Engineer: The target is ribosomal RNA large subunit methyltransferase H from Ureaplasma parvum serovar 3.

Target sequence: MMIKIISVGKLKQKAFVDLINDYLKRINHYLKCQEIVVSDEPEPVQISNKSLEQIKSKEASKIFKNINQNDFVIALIIESNIISSETLAKKIQQWLNTFSHDICFIIGGSNGLHESIYERANYHLSMSKMTFAHGLAKVMLCEQIYRALSILNNGKYHK

Starting minibinder: QSEEEDEAEDLERSIRSLRKIVKIFEEEIKKSGGENAENYKEQLEWLERLLKWAEERRAEIKKQ

Co-folded model of the target and the binder:
């Protein structure tokens, strides 16, 4: 069993990459955690609802290659109902105790996630009411996963 | 290596990265006007809170 963090598109800013890697190292002290970055699709020549759906569908296909049928899938969304770090920790503990398969956190690309990802997801996680820059959203997710694991293991990181 | 020594190494790396990211957002706020600056400001506030926590935790470890 492990945590998979699946995201669309390579981050360009070294400071974001370095910070994410620092948190991944800390997470791996508690639980095996793998980062999986799938390539984003090129921006369409003509932007339309159809071309955006096709882009998201192709990105979703790449994401699904990294998800097993019985994996517990968590899709990041923008929502008004934000859970606390303590609640996330309790949910992660429940998922680890209930399932023998991987836990997959999914972060969409610049165009968001295809509907099929939301339909497959077992849980929709909101960390903010506002859309953050793509790299910051990933930093926030990694920090929240580490914070939750620290809470579960009586670490001093928690607030 | 002890857990506190590992934490201190992690904190030093995180603080350096966070300071760079904070500076990036400060520059984006200067370039941006109106509503875009407000969005970056909220993200900056989250980053600054995390940085402050990391610096305070580092200080605690140094005091033992």
């Amino acid at each position: 069993m492990m945590i998979k963090i699946i995201s669309v598109g390579k981050l360009k800013q070294k400071a974001f990459v370095d910070l994410i890697n620092d948190y991944l190292k800390r997470i791996n002290h508690y639980l095996k955690c793998q980062e999986i970055v799938v390539s984003d699709e090129p921006e369409p020549v003509q932007i339309s609802n159809k071309s955006l759906e096709q882009i998201k569908s192709k990105e979703a296909s790449k994401i699904f290659k990294n998800i097993n049928q019985n994996d517990f899938v968590i899709a990041l969304i923008i929502e008004s109902n934000i859970i606390s770090s303590e609640t996330l920790a309790k949910k992660i503990q429940q998922w680890l105790n209930t399932f023998s398969h991987d836990i997959c956190f999914i972060i969409g690309g610049s165009n968001g996630l295809h509907e099929s990802i939301y339909e497959r997801a077992n849980y929709h996680l909101s960390m903010s009411k506002m859309t953050f820059a793509h790299g910051l959203a990933k930093v926030m997710l990694c920090e929240q996963i580490y914070r939750a694991l620290s809470i579960l293991n009586n670490g001093k990181y928690h607030k | 290596q002890s857990e506190e020594e590992d934490e201190a190494e992690d904190l030093e790396r995180s603080i350096r990265s966070l300071r760079k990211i904070v500076k990036i957002f400060e520059e984006e706020i200067k370039k941006s006007g109106g509503e875009n600056a407000e969005n970056y400001k909220e993200q900056l506030e989250w980053l600054e809170r995390l940085l402050k926590w990391a610096e305070e935790r580092r200080a605690e470890i140094k005091k033992q």

Analyst: All structures and binding effects here are predicted by computation rather than measured.

Engineer: What happens with tryptophan in place of the binder's Lys20 and valine in place of its Trp53?

Analyst: Predicted binding is far weaker, so the starting design stays. Lys20 rests against target Ala15 and Trp53 against target Tyr157, but the variant cannot be placed reliably. Added bulk at 20 or the lost ring at 53 could be responsible.

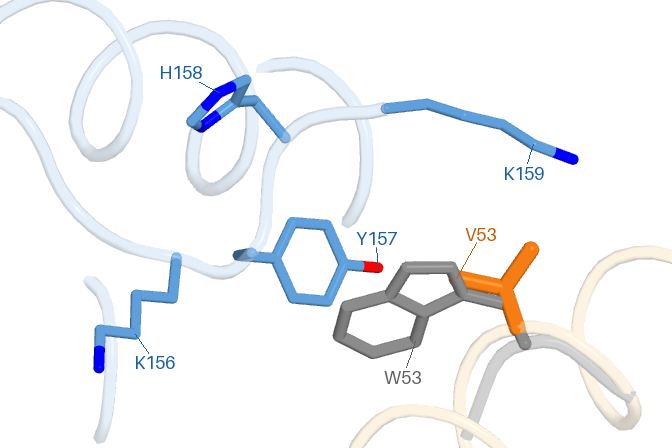
Valine in place of binder Trp53, overlaid on the earlier pose near target Tyr157, with the old side chain gray, the new one orange and target residues blue. Only one of the repeated predictions is pictured each time, with dashes for its possible hydrogen bonds; the discussion ignores those that don't recur across predictions.

Engineer: How about tyrosine in place of Ser17 and methionine in place of Leu47?

Analyst: These are expected to reduce affinity sharply. Tyr17 keeps serine's contact with target Leu19 and adds Asp18 and Asp22, while Met47 still meets target Leu136. However, binder Lys20 loses target Ala15 and binder Phe25 loses target Leu136, suggesting a disturbed fit nearby.

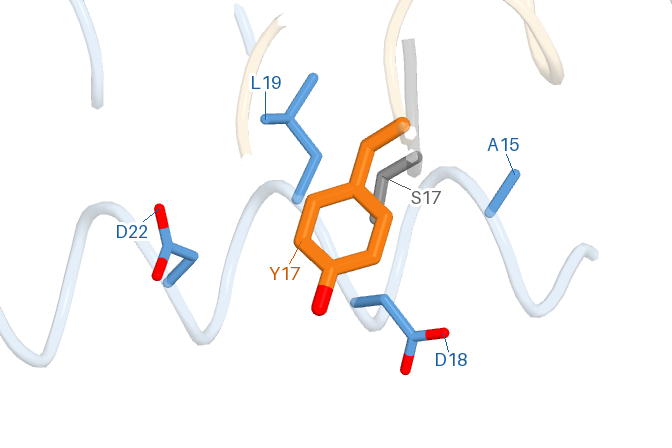
Tyrosine in place of binder Ser17, with target Asp18, Leu19 and Asp22.

Engineer: And glutamate in place of Trp46, with lysine in place of Leu50?

Analyst: By the model, this variant is far less likely to bind, and its position is uncertain. Trp46 covers target Leu136, Val139 and Met140, and Leu50 lies against target Glu143. Burying charges around that hydrophobic patch is probably costly.

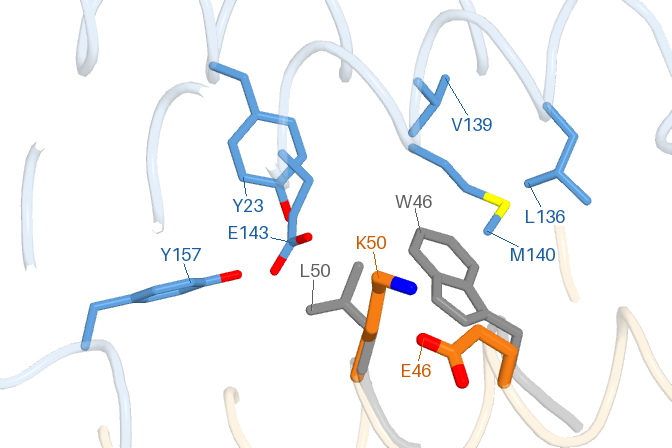
Glutamate in place of binder Trp46 and lysine in place of Leu50, with target Leu136, Val139, Met140 and Glu143.

Engineer: What about glutamate in place of Asp6 and glutamine in place of Trp53?

Analyst: This step is predicted to strengthen binding and gives the best design so far. Where tryptophan leans on target Tyr157, Gln53 hydrogen bonds to that residue's backbone and to target Arg147, so an amide may suit this polar spot. Glu6 grazes target His29, whereas Asp6 has no steady partner. Either mutation could contribute.

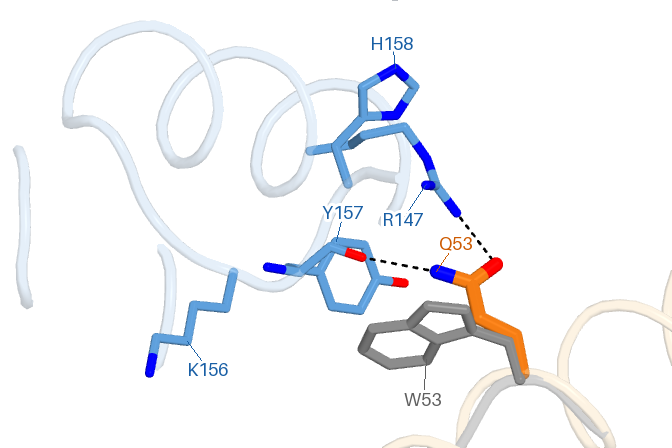
Glutamine in place of binder Trp53, with target Arg147 and Tyr157.

Engineer: From there, what do arginine in place of Asp10 and lysine in place of Gln53 do?

Analyst: They are predicted to weaken binding greatly. Asp10's salt bridge to target Lys25 gives way to a positive charge beside target Arg26, probably a repulsive pairing. Lys53 lacks glutamine's hydrogen bonds, the binder shifts, and its Glu60 loses a salt bridge to target Lys159.

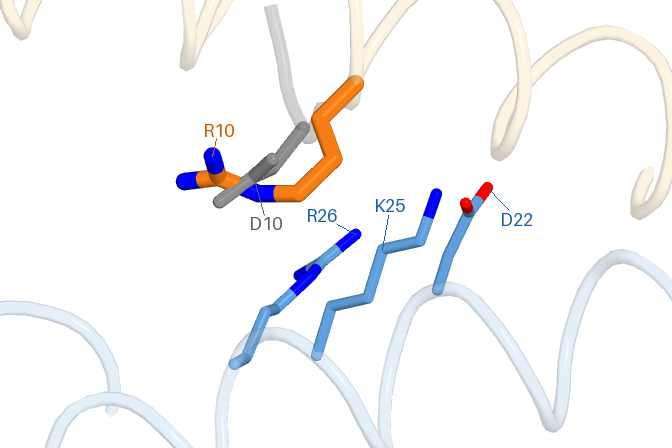
Arginine in place of binder Asp10, with target Asp22, Lys25 and Arg26.

Engineer: What about asparagine in place of Asp10, with leucine in place of Ser14?

Analyst: Predicted binding is much weaker. Leu14 meets target Leu19 and Tyr23 but gives up serine's hydrogen bond to target Arg26. Neutral Asn10 loses the salt bridge to target Lys25, and binder Glu60 again parts from target Lys159. The lost polar pairings may outweigh the new packing.

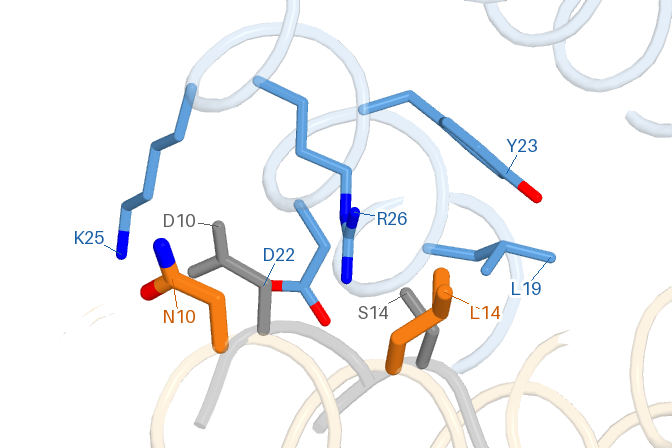
Leucine in place of binder Ser14 and asparagine in place of Asp10, with target Leu19, Tyr23, Lys25 and Arg26.

Engineer: And valine in place of Ile21, with isoleucine in place of Glu60?

Analyst: The pair is expected to reduce affinity. The smaller Val21 keeps target Ala15 and Phe16 but loses Leu19, and Ile60 cannot form glutamate's salt bridge to target Lys159. The missing charge pair is a plausible cause.

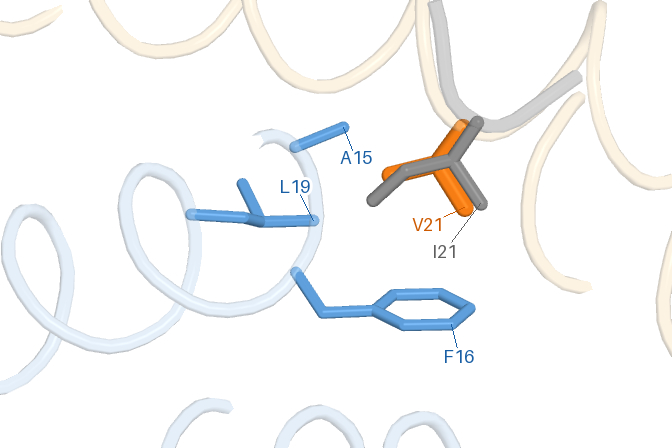
Valine in place of binder Ile21, with target Ala15, Phe16 and Leu19.

Engineer: How about leucine in place of Ile21 and tyrosine in place of Trp46?

Analyst: Predicted binding is stronger, and both mutations carry forward. Tyr46 gives up target Val139, keeps Leu136 and Met140, and hydrogen bonds to Glu143. A ring tipped with a hydroxyl may suit a hydrophobic patch with an acidic edge. Binder Asn39 also gains a hydrogen bond to the backbone of target Thr131. Like valine, Leu21 holds target Ala15 and Phe16 without Leu19, so that contact looks dispensable.

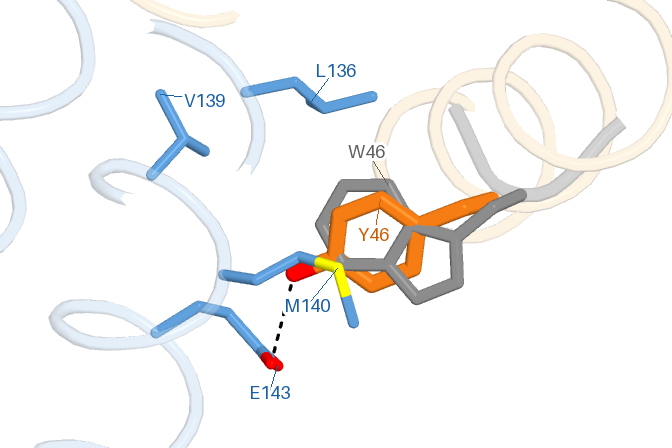
Tyrosine in place of binder Trp46, with target Leu136, Val139, Met140 and Glu143.

Engineer: What comes of glutamine in place of Glu3 and isoleucine in place of Ser14?

Analyst: They are expected to enhance affinity, making this the best design so far. Ile14 trades serine's hydrogen bond to target Asp22 for packing against Leu19, Asp22 and Tyr23, and Gln3 makes fuller contact with target His29. Binder Glu7 and Asp10 now engage target Arg26, although binder Tyr46 loses its hydrogen bond. The first helix seems better seated, but neither mutation can take sole credit.

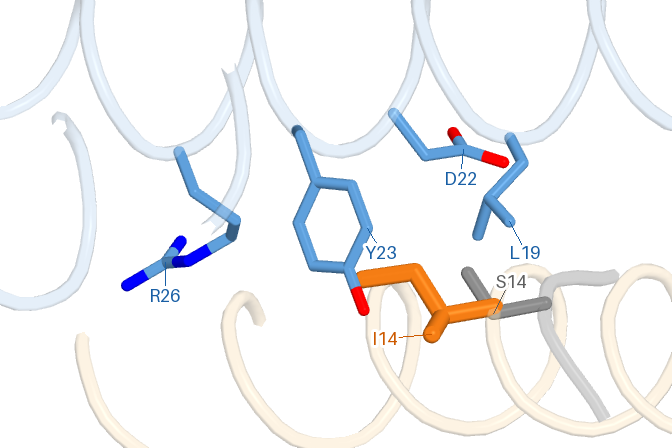
Isoleucine in place of binder Ser14, with target Leu19, Asp22 and Tyr23.

Engineer: What about lysine in place of Leu50 and tryptophan in place of Arg57?

Analyst: The model makes binding far less likely and offers no dependable arrangement. Leu50 sits against target Glu143, and Arg57 against target Lys156 and Tyr157. Lysine may be hard to bury even beside a glutamate, or tryptophan may not fit.

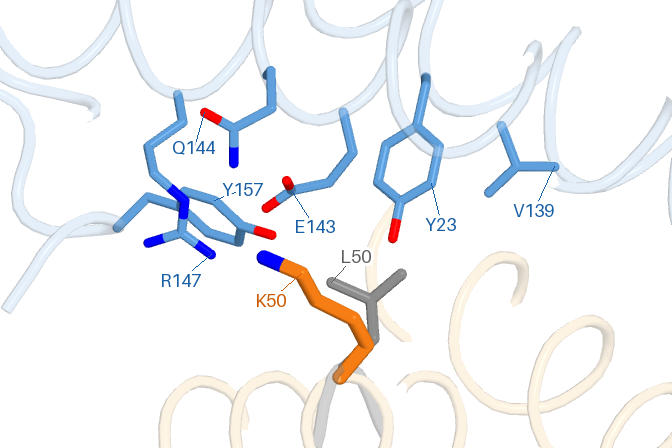
Lysine in place of binder Leu50, overlaid on the earlier pose near target Val139, Glu143 and Arg147.

Engineer: And leucine in place of both Ile14 and Tyr46?

Analyst: Predicted binding is far weaker, with no trustworthy placement. Ile14 nestles against target Leu19, Asp22 and Tyr23, while Tyr46 covers target Leu136 and Met140. Leucine is hydrophobic too, so branching at 14 or a ring at 46 may matter.

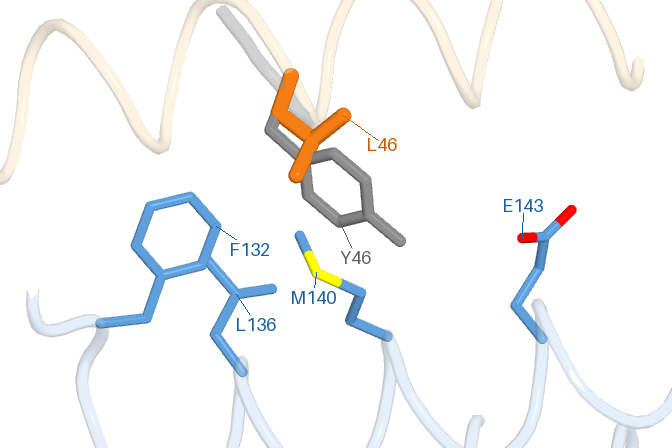
Leucine in place of binder Tyr46, overlaid on the earlier pose near target Leu136 and Met140.

Engineer: How do glutamine in place of Glu7 and alanine in place of Glu60 fare?

Analyst: They are predicted to weaken binding substantially. Position 7 lets go of target Arg26, as does binder Asp10, and position 60 loses its salt bridge to target Lys159. Removing acids probably lessens attraction to these basic residues.

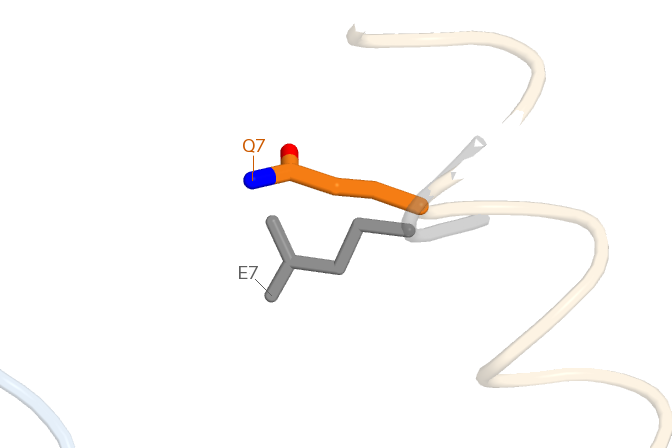
Glutamine in place of binder Glu7, with the old binder overlaid on the new pose.

Engineer: What about tyrosine in place of Ile14 and isoleucine in place of Gln43?

Analyst: This variant is much less likely to bind, by the model. Tyr14 keeps isoleucine's partners, reaches target Arg26 and hydrogen bonds to target Tyr23, but binder Glu7 and Asp10 stop packing against that arginine, perhaps crowded out. Ile43 stays against target Phe132 and Leu136 but cannot make glutamine's hydrogen bond to the backbone of target Ala133.

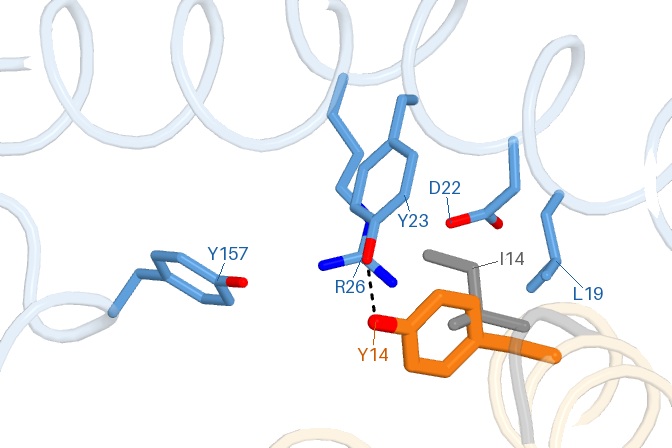
Tyrosine in place of binder Ile14, with target Leu19, Asp22, Tyr23 and Arg26.

Engineer: And tyrosine in place of Asp10, with arginine in place of Glu42?

Analyst: Predicted binding is weaker. Tyr10 touches target Arg26 without aspartate's salt bridges to it and Lys25, and binder Glu6 and Glu7 lose their hold on that pair too. Arg42 meets target Met130 as glutamate does, so the disrupted charge network is the likelier cause.

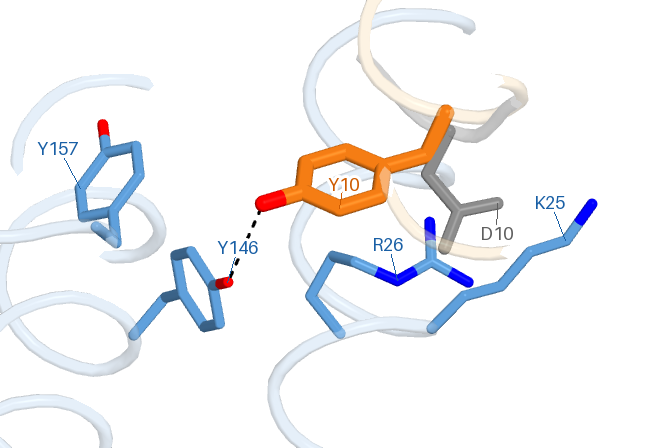
Tyrosine in place of binder Asp10, with target Lys25 and Arg26.

Engineer: What follows from tryptophan in place of Ser17 and asparagine in place of Leu50?

Analyst: This step is expected to reduce affinity greatly. Position 17 loses target Leu19, position 50 loses target Glu143, and neither finds a lasting replacement. Tryptophan may be too large for its site, and asparagine too polar for its own.

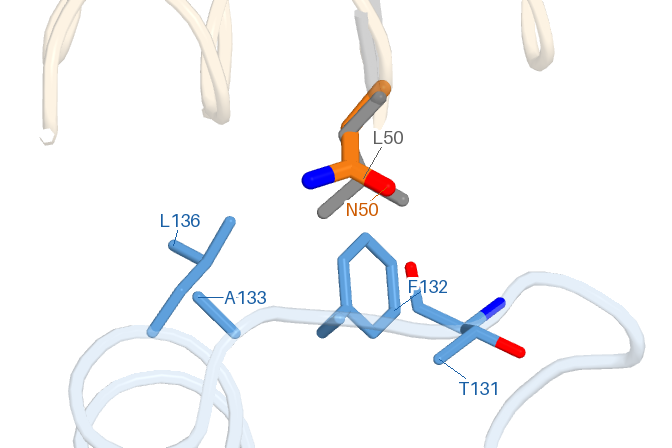
Asparagine in place of binder Leu50, with the old binder overlaid on the new pose and target Thr131, Phe132, Ala133 and Leu136 drawn.

Engineer: How about alanine in place of Glu7 and histidine in place of Arg57?

Analyst: Binding is far less likely, by the model. Ala7 only brushes target Arg26, where glutamate lies against it, and binder Asp10 loses its salt bridge there. His57 drops arginine's contacts with target Lys156 and Tyr157. The shorter side chains may lack the necessary reach.

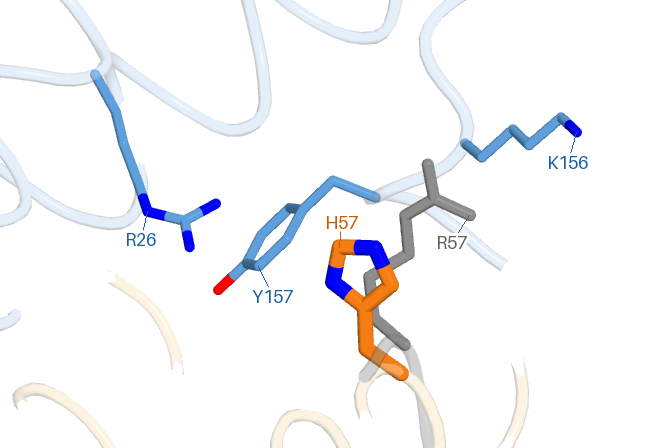
Histidine in place of binder Arg57, with target Arg26, Lys156 and Tyr157.

Engineer: And alanine in place of Glu38, with valine in place of Gln43?

Analyst: These are predicted to weaken binding. Neither residue at 38 holds onto the target. Val43 keeps target Phe132 and Leu136 but, like isoleucine, loses the hydrogen bond to Ala133, suggesting that glutamine's amide matters. Binder Asn39 also loses target Thr131, and binder Leu47 loses target Leu136.

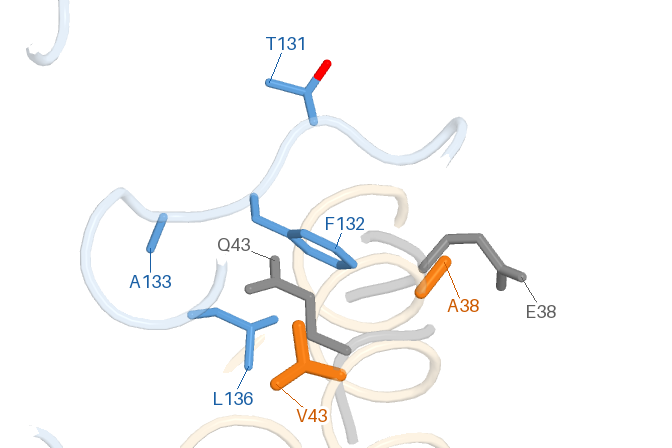
Valine in place of binder Gln43 and alanine in place of Glu38, with target Thr131, Phe132, Ala133 and Leu136.

Engineer: Which design is best overall?

Analyst: The one carrying Gln3, Glu6, Ile14, Leu21, Tyr46 and Gln53. Its predicted binding is far stronger than the starting design's, and its interface is modelled with confidence.

Final sequence: QSQEEEEAEDLERIIRSLRKLVKIFEEEIKKSGGENAENYKEQLEYLERLLKQAEERRAEIKKQ

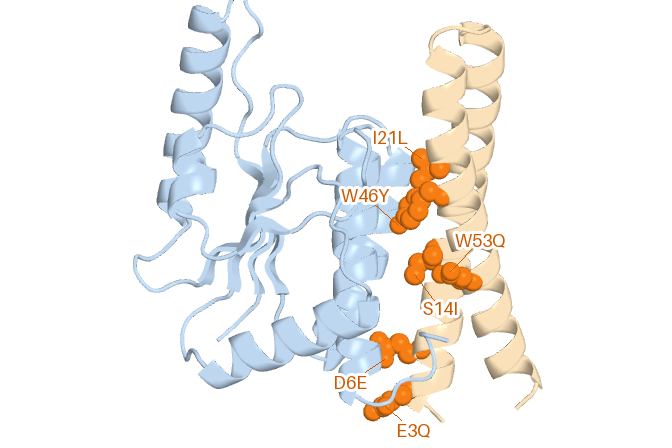
The final complex, with the target pale blue, the binder pale orange and side chains that differ from the start as orange spheres.

Engineer: What does this target want from a binder?

Analyst: The mutations come in pairs, so individual preferences are inferences. On the binder's first helix, the predictions favor acids at 6, 7 and 10 facing target Lys25 and Arg26. They also favor isoleucine at 14 against target Leu19 and Tyr23, a small residue at 17, and leucine at 21 against target Ala15 and Phe16.

On the second helix, they favor glutamine at 43 for the backbone of target Ala133, an aromatic ring such as tyrosine at 46 over target Leu136 and Met140, and leucine at 50. Further along come glutamine at 53 for target Arg147, a long arginine at 57 alongside target Lys156 and Tyr157, and glutamate at 60 for target Lys159.

The predictions argue against removing the acids at 7, 10 or 60, large rings at 14 or 17, purely hydrophobic residues at 43, and charges at 46 or 50. Shape appears to count too, since both variants with leucine at 14 fare poorly despite its resemblance to isoleucine.